Mutating a minibinder against a Chitinophagaceae DUF6933 protein

The surface this binder covers is a mostly helical patch of a DUF6933 domain-containing protein from Chitinophagaceae. Isoleucines and histidines run along one helix, leucine and tyrosine side chains sit on nearby loops, and charged residues lie among them. The 79-residue minibinder meets it with its first two helices and the loop between them.

Target sequence: MLIIRATQKLLNTSRLTASLHISQATEGQMLHSWYCSLLSTGFTGKLMVMYVHEPSLLSIICRGKTISGTWEEFKHRLPLLLKKFDFQSSFIESETGLADKYVVSKTNSRSMLAYINQMKIHLEIHSSRFDTYENISQDLLEESMMNYLYQTGNKSNSYRTAIEFWKDQNAIL

Starting binder: DEEKRNERIVKVMIEQMDKLIEYFEENGPPKLDSGYIEFLLDAYADAVKKYFGHFKGNNEEVDKAMKSIEKLRELIKKQ

The predicted pose of the binder on its target:
Amino acid sequence: MLIIRATQKLLNTSRLTASLHISQATEGQMLHSWYCSLLSTGFTGKLMVMYVHEPSLLSIICRGKTISGTWEEFKHRLPLLLKKFDFQSSFIESETGLADKYVVSKTNSRSMLAYINQMKIHLEIHSSRFDTYENISQDLLEESMMNYLYQTGNKSNSYRTAIEFWKDQNAIL
Amino acid sequence: DEEKRNERIVKVMIEQMDKLIEYFEENGPPKLDSGYIEFLLDAYADAVKKYFGHFKGNNEEVDKAMKSIEKLRELIKKQ
Repeated sequence: MLIIRATQKLLNTSRLTASLHISQATEGQMLHSWYCSLLSTGFTGKLMVMYVHEPSLLSIICRGKTISGTWEEFKHRLPLLLKKFDFQSSFIESETGLADKYVVSKTNSRSMLAYINQMKIHLEIHSSRFDTYENISQDLLEESMMNYLYQTGNKSNSYRTAIEFWKDQNAIL
Repeated sequence: DEEKRNERIVKVMIEQMDKLIEYFEENGPPKLDSGYIEFLLDAYADAVKKYFGHFKGNNEEVDKAMKSIEKLRELIKKQ
């Protein structure tokens, strides 16, 4: 079961209420916690839903305006992105095989929200380069976020990407 | 308002470009295909034109942003 921490705007659009009782994430599952928010694309009225893994910032970008409307696409795209970046097959099967259900919660980390807000700015710049909303390549957007630099800890030179995070976890070959 | 939003967009862009330059100088660029790299740099150049070209009077920030884009192009070409 995955924990989906949705912004208030996404909860409202999805007609969902955040659960007050959150089951503890299963220990040993690394892909259990996700932030979820609406993503502006540069095309008026044409949004996407952005799923961002806590804490790696690995991102899955789905067409739609609600959690329920994008959930099947999220489940489909996640293993494809992991395979594209050479994640181990056993890791992919183990972690994505448990994504049958989710519980919705509120966001609870100011630092995660700050990263996500910056990422959304970069993503809108990239998506607005396409001729139409329909031509937006979600693959290119997801790949760009795999290489997004974020600071770890308090040291000014401590940057990493989602790829580097997962290499450190021995999930990538 | 729209002007403040545009300034924020450009500031975030410049900050990420500076982080990328620092990272590439220390570690080399990450393994990315050339299509993505070109798309990224073109998007930043277009954003500079779009968001700074309408602002009166601050050529130094435009010059700094364009220099950062050119620096990234050079670092990527050494790949």

All structures and binding effects here are computed, not measured, so they may be mistaken. Each trial mutates the best design so far, the incumbent, and is compared with it.

Trial 1. Looking at Tyr36→Gln, the predicted binding verdict is unfavorable. The binder's Tyr36, in helix 2, rests against the target's Ser144. With glutamine there, the binder cannot be placed with confidence, so there are no new contacts to inspect. Perhaps a flexible amide is a poor substitute for a broad, rigid ring. The starting design remains the incumbent.

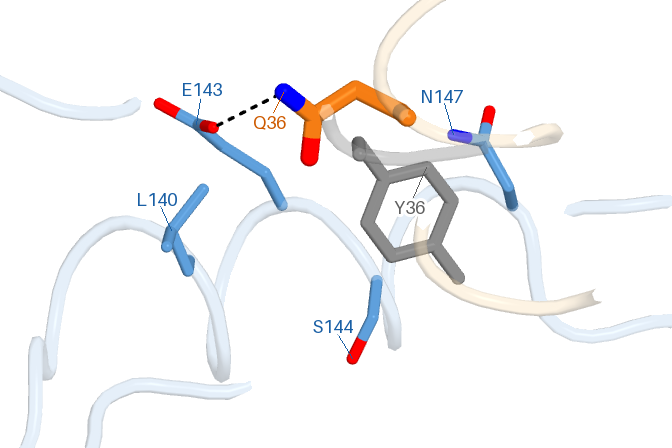
Tyr36→Gln near the target's Leu140, Glu143, Ser144 and Asn147, with the old side chain gray, the new one orange and target residues blue. These views use one predicted model apiece and draw its polar contacts as dashes; some don't hold up in repeat predictions, and the text doesn't count them.

Trial 2. What Glu25→Asn produces, where the target is concerned, is tighter predicted binding. Neither side chain at this helix 1 position makes lasting contact with the target. Elsewhere, the binder's Tyr36 picks up the target's Asn147, and its Tyr44 picks up Ile125. Removing a negative charge may help indirectly, but the contacts don't show how. Asn25 is carried forward.

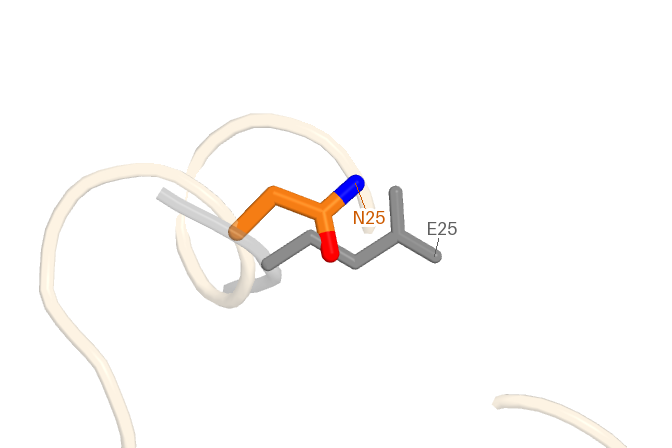
Glu25→Asn, with the old binder laid onto the new pose and no target residue near enough to draw.

Trial 3. I'd call Tyr23→Arg + Asp33→Asn a predicted winner for binding the target. In helix 1, the binder's Tyr23 lies against the target's Leu149 and hydrogen bonds to Glu164. Arginine keeps the Leu149 contact, forms a salt bridge with Glu164 and hydrogen bonds to the backbone of Tyr159. That suits a long nonpolar stem with a charged tip. Loop position 33 has no stable contact before or after, and the binder's Arg5 loses its salt bridge to the target's Glu124. Arg23 looks the likelier cause of the gain, but it isn't tested alone. Both mutations are kept.

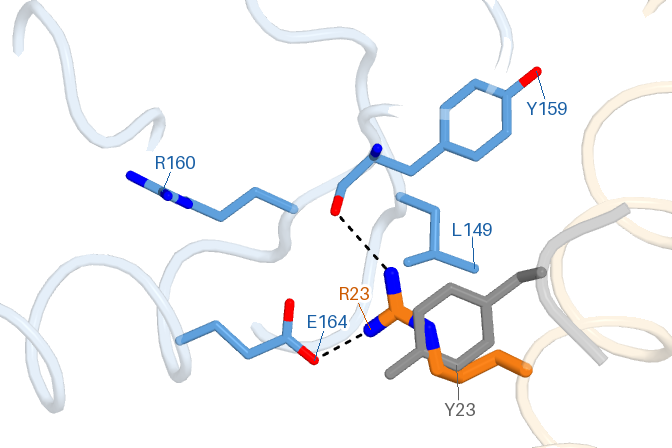
Tyr23→Arg beside the target's Leu149, Tyr159, Arg160 and Glu164.

Trial 4. If Arg23→Glu + Tyr44→Arg is made, the binder is predicted to bind the target far worse. No reliable pose emerges. Glutamate at 23 would put a negative charge where arginine pairs with the target's Glu164. Meanwhile, helix 2 gives up Tyr44, which hydrogen bonds to the target's His122 and packs against His122, Ile125 and His126. Either change could be damaging, and the incumbent stays.

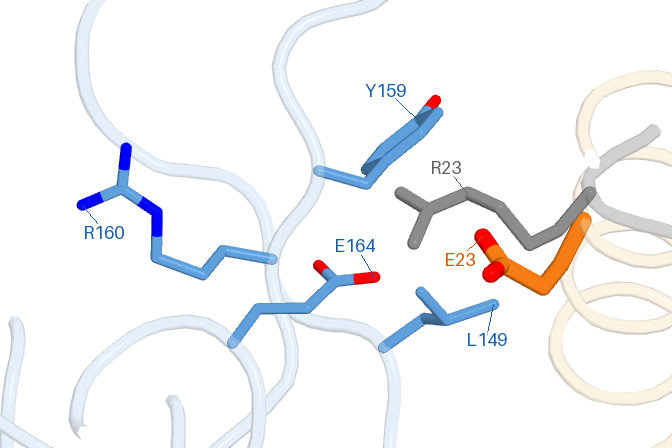
Arg23→Glu, laid onto the earlier design's pose, with the target's Leu149, Tyr159, Arg160 and Glu164.

Trial 5. Introducing Tyr44→Glu + Lys50→Thr into the binder sharply lowers its predicted affinity for the target. Again the complex has no trustworthy arrangement. The binder's Lys50, further along helix 2, has no regular target contact to lose, so suspicion falls on Tyr44. Variants with either charge there have now fared badly, suggesting that the target's histidines and Ile125 favor a neutral ring, though each came with a second mutation. Neither change is kept.

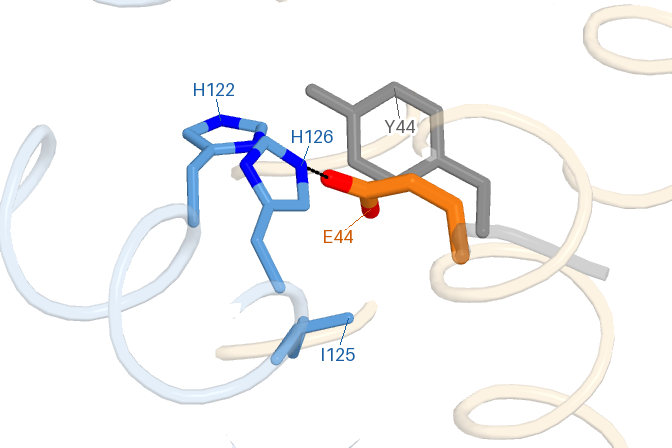
Tyr44→Glu next to the target's His122, Ile125 and His126.

Trial 6. For Leu20→Arg + Lys31→Asp, the computed binding verdict is unfavorable. The binder's Leu20, in helix 1, packs against the target's Leu149. Arginine retains that contact and adds a hydrogen bond to the backbone of Asn147. In the loop, Asp31 just grazes the target's Lys167, where Lys31 had no steady partner. An extra hydrogen bond may not repay the cost of putting a charge in a greasy spot, but the charge reversal at 31 could also be responsible. The incumbent holds.

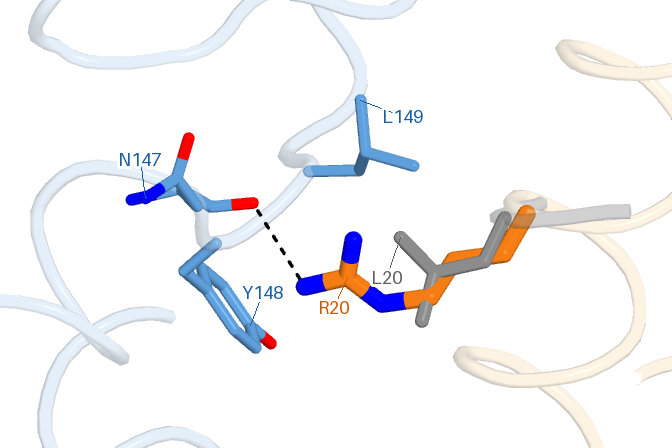
Leu20→Arg alongside the target's Asn147, Tyr148 and Leu149.

Trial 7. What Tyr36→Gln produces in the current incumbent is much weaker predicted binding. By now the binder's Tyr36 spreads across the target's Glu143, Ser144 and Asn147, and the glutamine variant once more has no dependable pose. The penalty is larger than in trial 1, possibly because the ring has more packing to lose. Tyrosine stays.

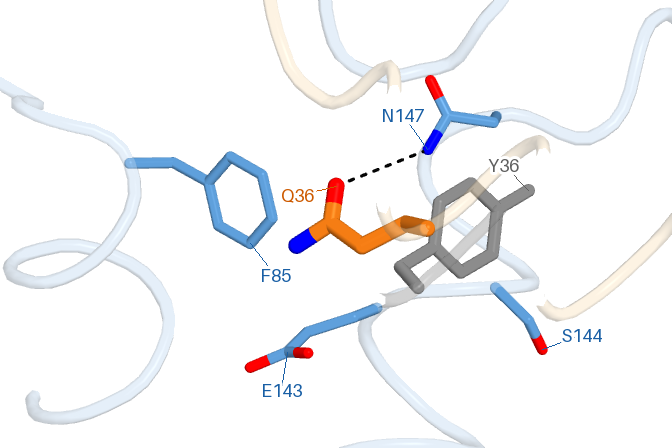
Tyr36→Gln with the target's Phe85, Glu143, Ser144 and Asn147.

Trial 8. I'd call Glu22→Asp + Leu40→Met a winner for predicted binding. In helix 1, the binder's Glu22 only brushes the target's Tyr159, whereas the shorter aspartate hydrogen bonds to it. In helix 2, methionine packs against the target's His126 as leucine did. The gain comes despite a lost salt bridge between the binder's Asp42 and the target's Arg129. The new hydrogen bond or methionine's flexibility might explain it, and the two can't be separated. Both go forward.

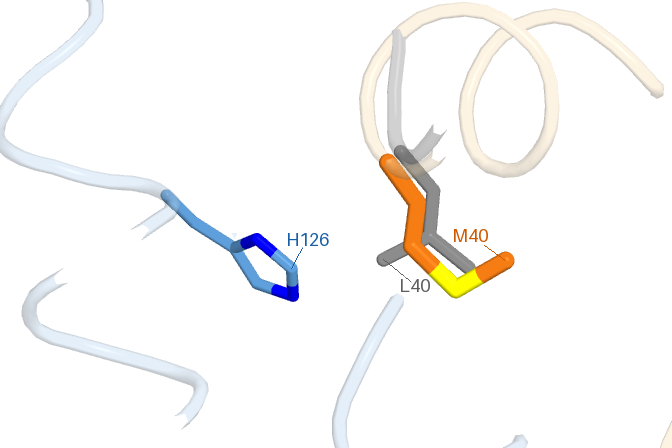
Leu40→Met beside the target's His126.

Trial 9. If Lys19→Ala is made, the binder is expected to bind the target better. At this helix 1 position, alanine touches the same target residues as lysine, Leu149 and Tyr159. My inference is that a methyl group is enough here, and spares the cost of confining a long, charged chain. Other contacts shift too: the binder's Arg8 reaches the target's Ile121, Val12 trades His122 for Gln118, and Met40 gains His122. Ala19 joins the incumbent.

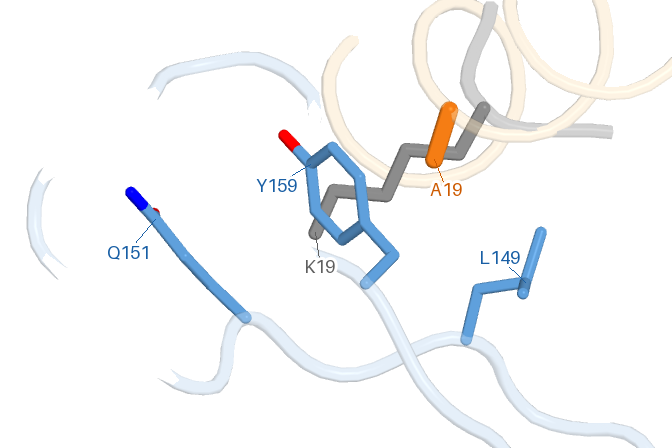
Lys19→Ala near the target's Leu149, Gln151 and Tyr159.

Trial 10. Introducing Glu26→Gln + Tyr36→Gln greatly lowers the binder's modelled affinity for the target. This time Gln36 has a defined position, hydrogen bonding to the target's Asn147 where tyrosine had packed against it. Position 26, in helix 1, has no consistent contact in either form, and the binder's Arg8 loses the target's Ile121. It is tempting to blame the missing ring, but a double mutation can't establish that. Both are dropped.

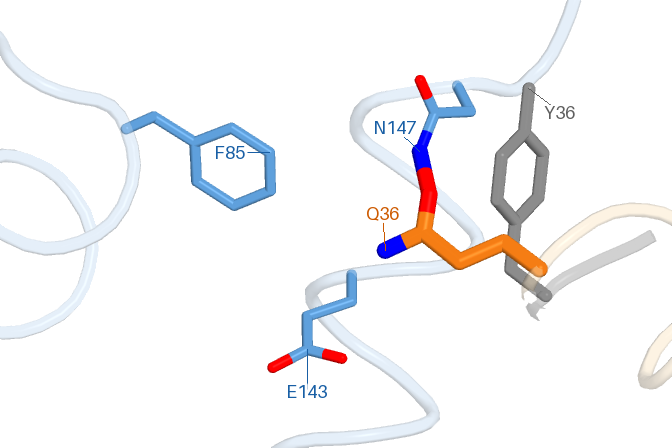
Tyr36→Gln with the target's Phe85, Glu143 and Asn147.

Trial 11. Looking at Glu26→Gln alone, the predicted verdict is strongly unfavorable. Neither side chain holds on to the target, and the only contact change is that the binder's Tyr36 gains the target's Ser144. The contacts don't explain the loss. This mutation is costly by itself, however, so trial 10 cannot be pinned on Gln36. Glu26 is retained.

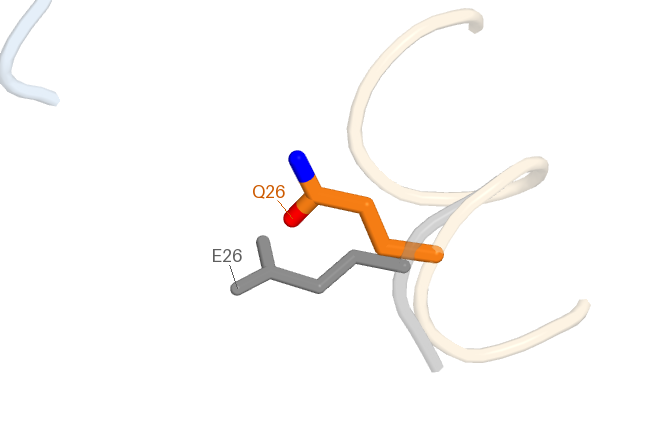
Glu26→Gln, with the old binder laid onto the new pose and no target residue within drawing range.

Trial 12. What Phe39→Ile produces is tighter modelled binding. The binder's Phe39, in helix 2, contacts the target's His126, Arg129, Phe130 and Leu140, while isoleucine keeps only Leu140. The binder's Met40 and Ala43 also come away from His126. In exchange, its Tyr36 hydrogen bonds to the target's His122, and its Glu15 packs against and hydrogen bonds to Tyr159. A smaller hydrophobic side chain may let the helices settle more favorably, even though it touches less itself. Ile39 is carried forward.

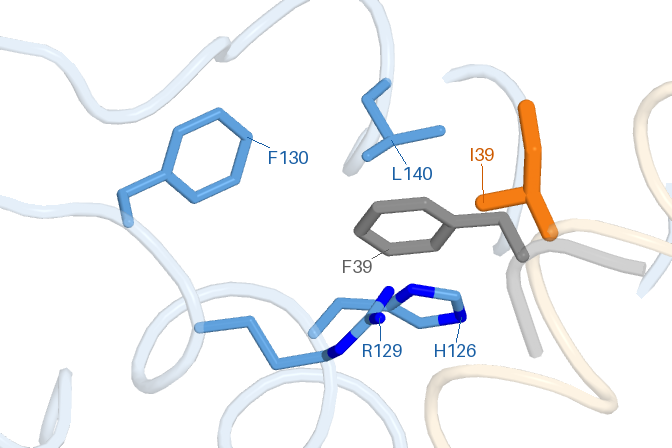
Phe39→Ile among the target's His126, Arg129, Phe130 and Leu140.

Trial 13. I'd call Lys50→Arg neutral for predicted binding. The binder's lysine has no persistent partner, while arginine hydrogen bonds to both the side chain and backbone of the target's Ser128. At the edge of an interface, such bonds may simply replace ones made with water. The incumbent is unchanged.

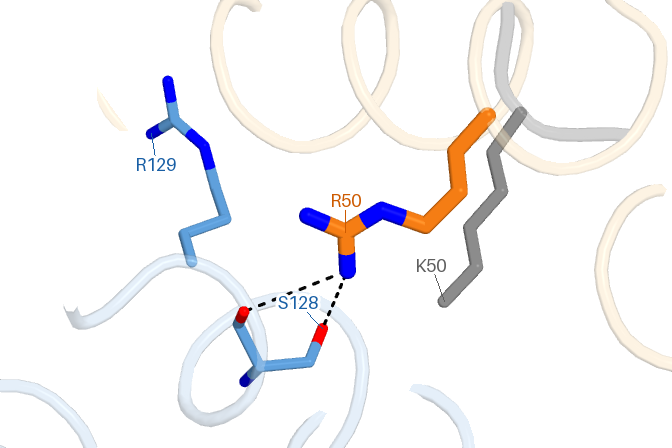
Lys50→Arg by the target's Ser128 and Arg129.

Trial 14. If Ala45→Glu is made, the binder should bind about equally well, going by the prediction. Although this helix 2 position follows the binder's Tyr44, neither alanine nor glutamate engages the target. Adjacent residues in a helix point in different directions, which probably leaves room for the charge. Ala45 stays.

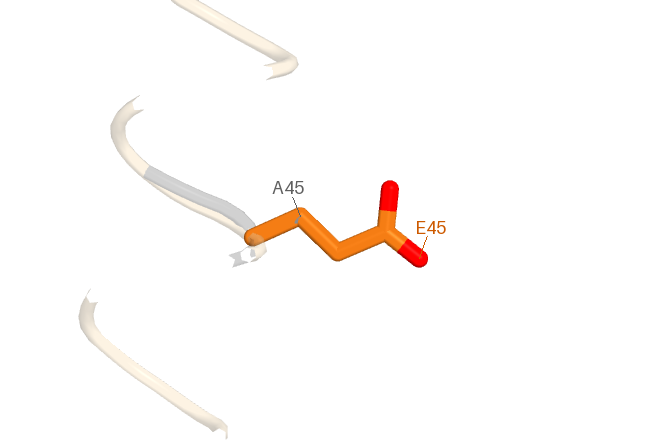
Ala45→Glu, with no target residue close enough to show.

Trial 15. Introducing Arg23→Met + Tyr36→Glu steeply lowers the predicted affinity. The binder's placement becomes uncertain. Methionine can reproduce neither Arg23's salt bridge to the target's Glu164 nor its hydrogen bond to the Tyr159 backbone. Glutamate replaces a ring that now hydrogen bonds to the target's His122 and packs against His126, Ser144 and Asn147, and it may bring a negative charge near Glu143. Either could account for the drop, and neither is kept.

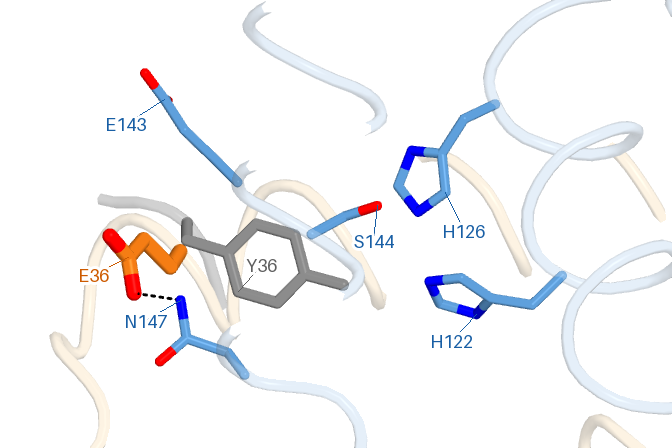
Tyr36→Glu amid the target's His122, His126, Glu143, Ser144 and Asn147.

Trial 16. For Glu15→Asn + Val62→Ala, the predicted binding verdict is neutral. Asparagine in helix 1 loses Glu15's packing and hydrogen bond with the target's Tyr159. Position 62, in helix 3, has no steady target contact either way. Unless the two effects cancel, the Glu15 interaction contributes little. The incumbent stands.

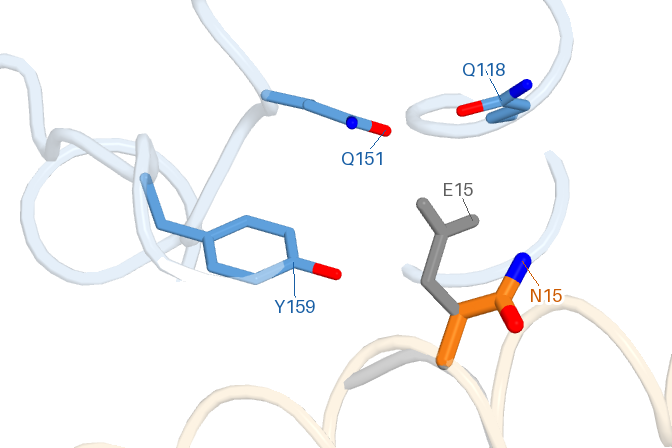
Glu15→Asn near the target's Gln118, Gln151 and Tyr159.

The best design is the one from trial 12, carrying Lys19→Ala + Glu22→Asp + Tyr23→Arg + Glu25→Asn + Asp33→Asn + Phe39→Ile + Leu40→Met. It is predicted to bind far better than the start, with a confidently modelled interface.

Final binder: DEEKRNERIVKVMIEQMDALIDRFNENGPPKLNSGYIEIMLDAYADAVKKYFGHFKGNNEEVDKAMKSIEKLRELIKKQ

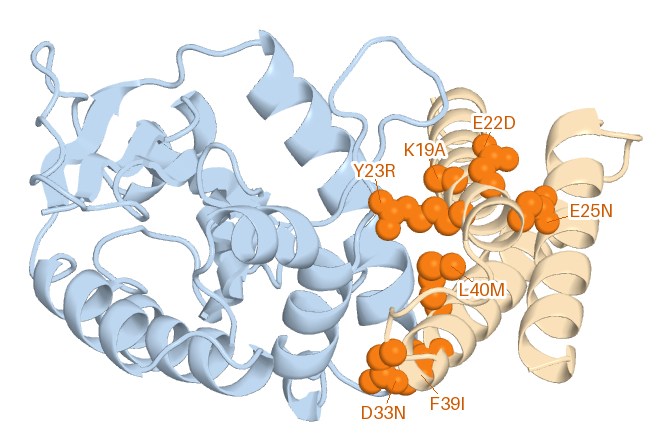
The whole final complex, with the target pale blue, the binder pale orange and side chains that differ from the start as orange spheres.

So what does this target want? On helix 1, the predictions favor nonpolar cover for the target's Leu149 and Tyr159, from a small Ala19 and from Leu20, with Arg23 reaching Glu164 and the Tyr159 backbone. The binder's Ile9, Val12 and Met13 cover the target's Ile121 and Ile125, and Gln16 meets Tyr148 and Leu149, though none of these is varied.

On helix 2, the predictions favor tyrosines at 36 and 44, each offering a packing surface and a hydrogen bond to the target's His122. The evidence is more direct for 36, since 44 only changes in double mutations. Isoleucine is preferred to phenylalanine at 39, against the target's Leu140, and methionine is accommodated at 40. Around this core, the final model pairs the binder's Arg5, Asn33 and Asp46 with the target's Glu124, Glu143 and Arg129, respectively.

The predictions argue against replacing either tyrosine with the flexible polar or charged residues tried, and more tentatively against glutamate or methionine at 23 and arginine at 20. They also favor Asn25 and keeping Glu26, for reasons the contacts don't reveal. Hydrogen bonds at the rim, from positions 15 and 50, appear to add little to predicted binding.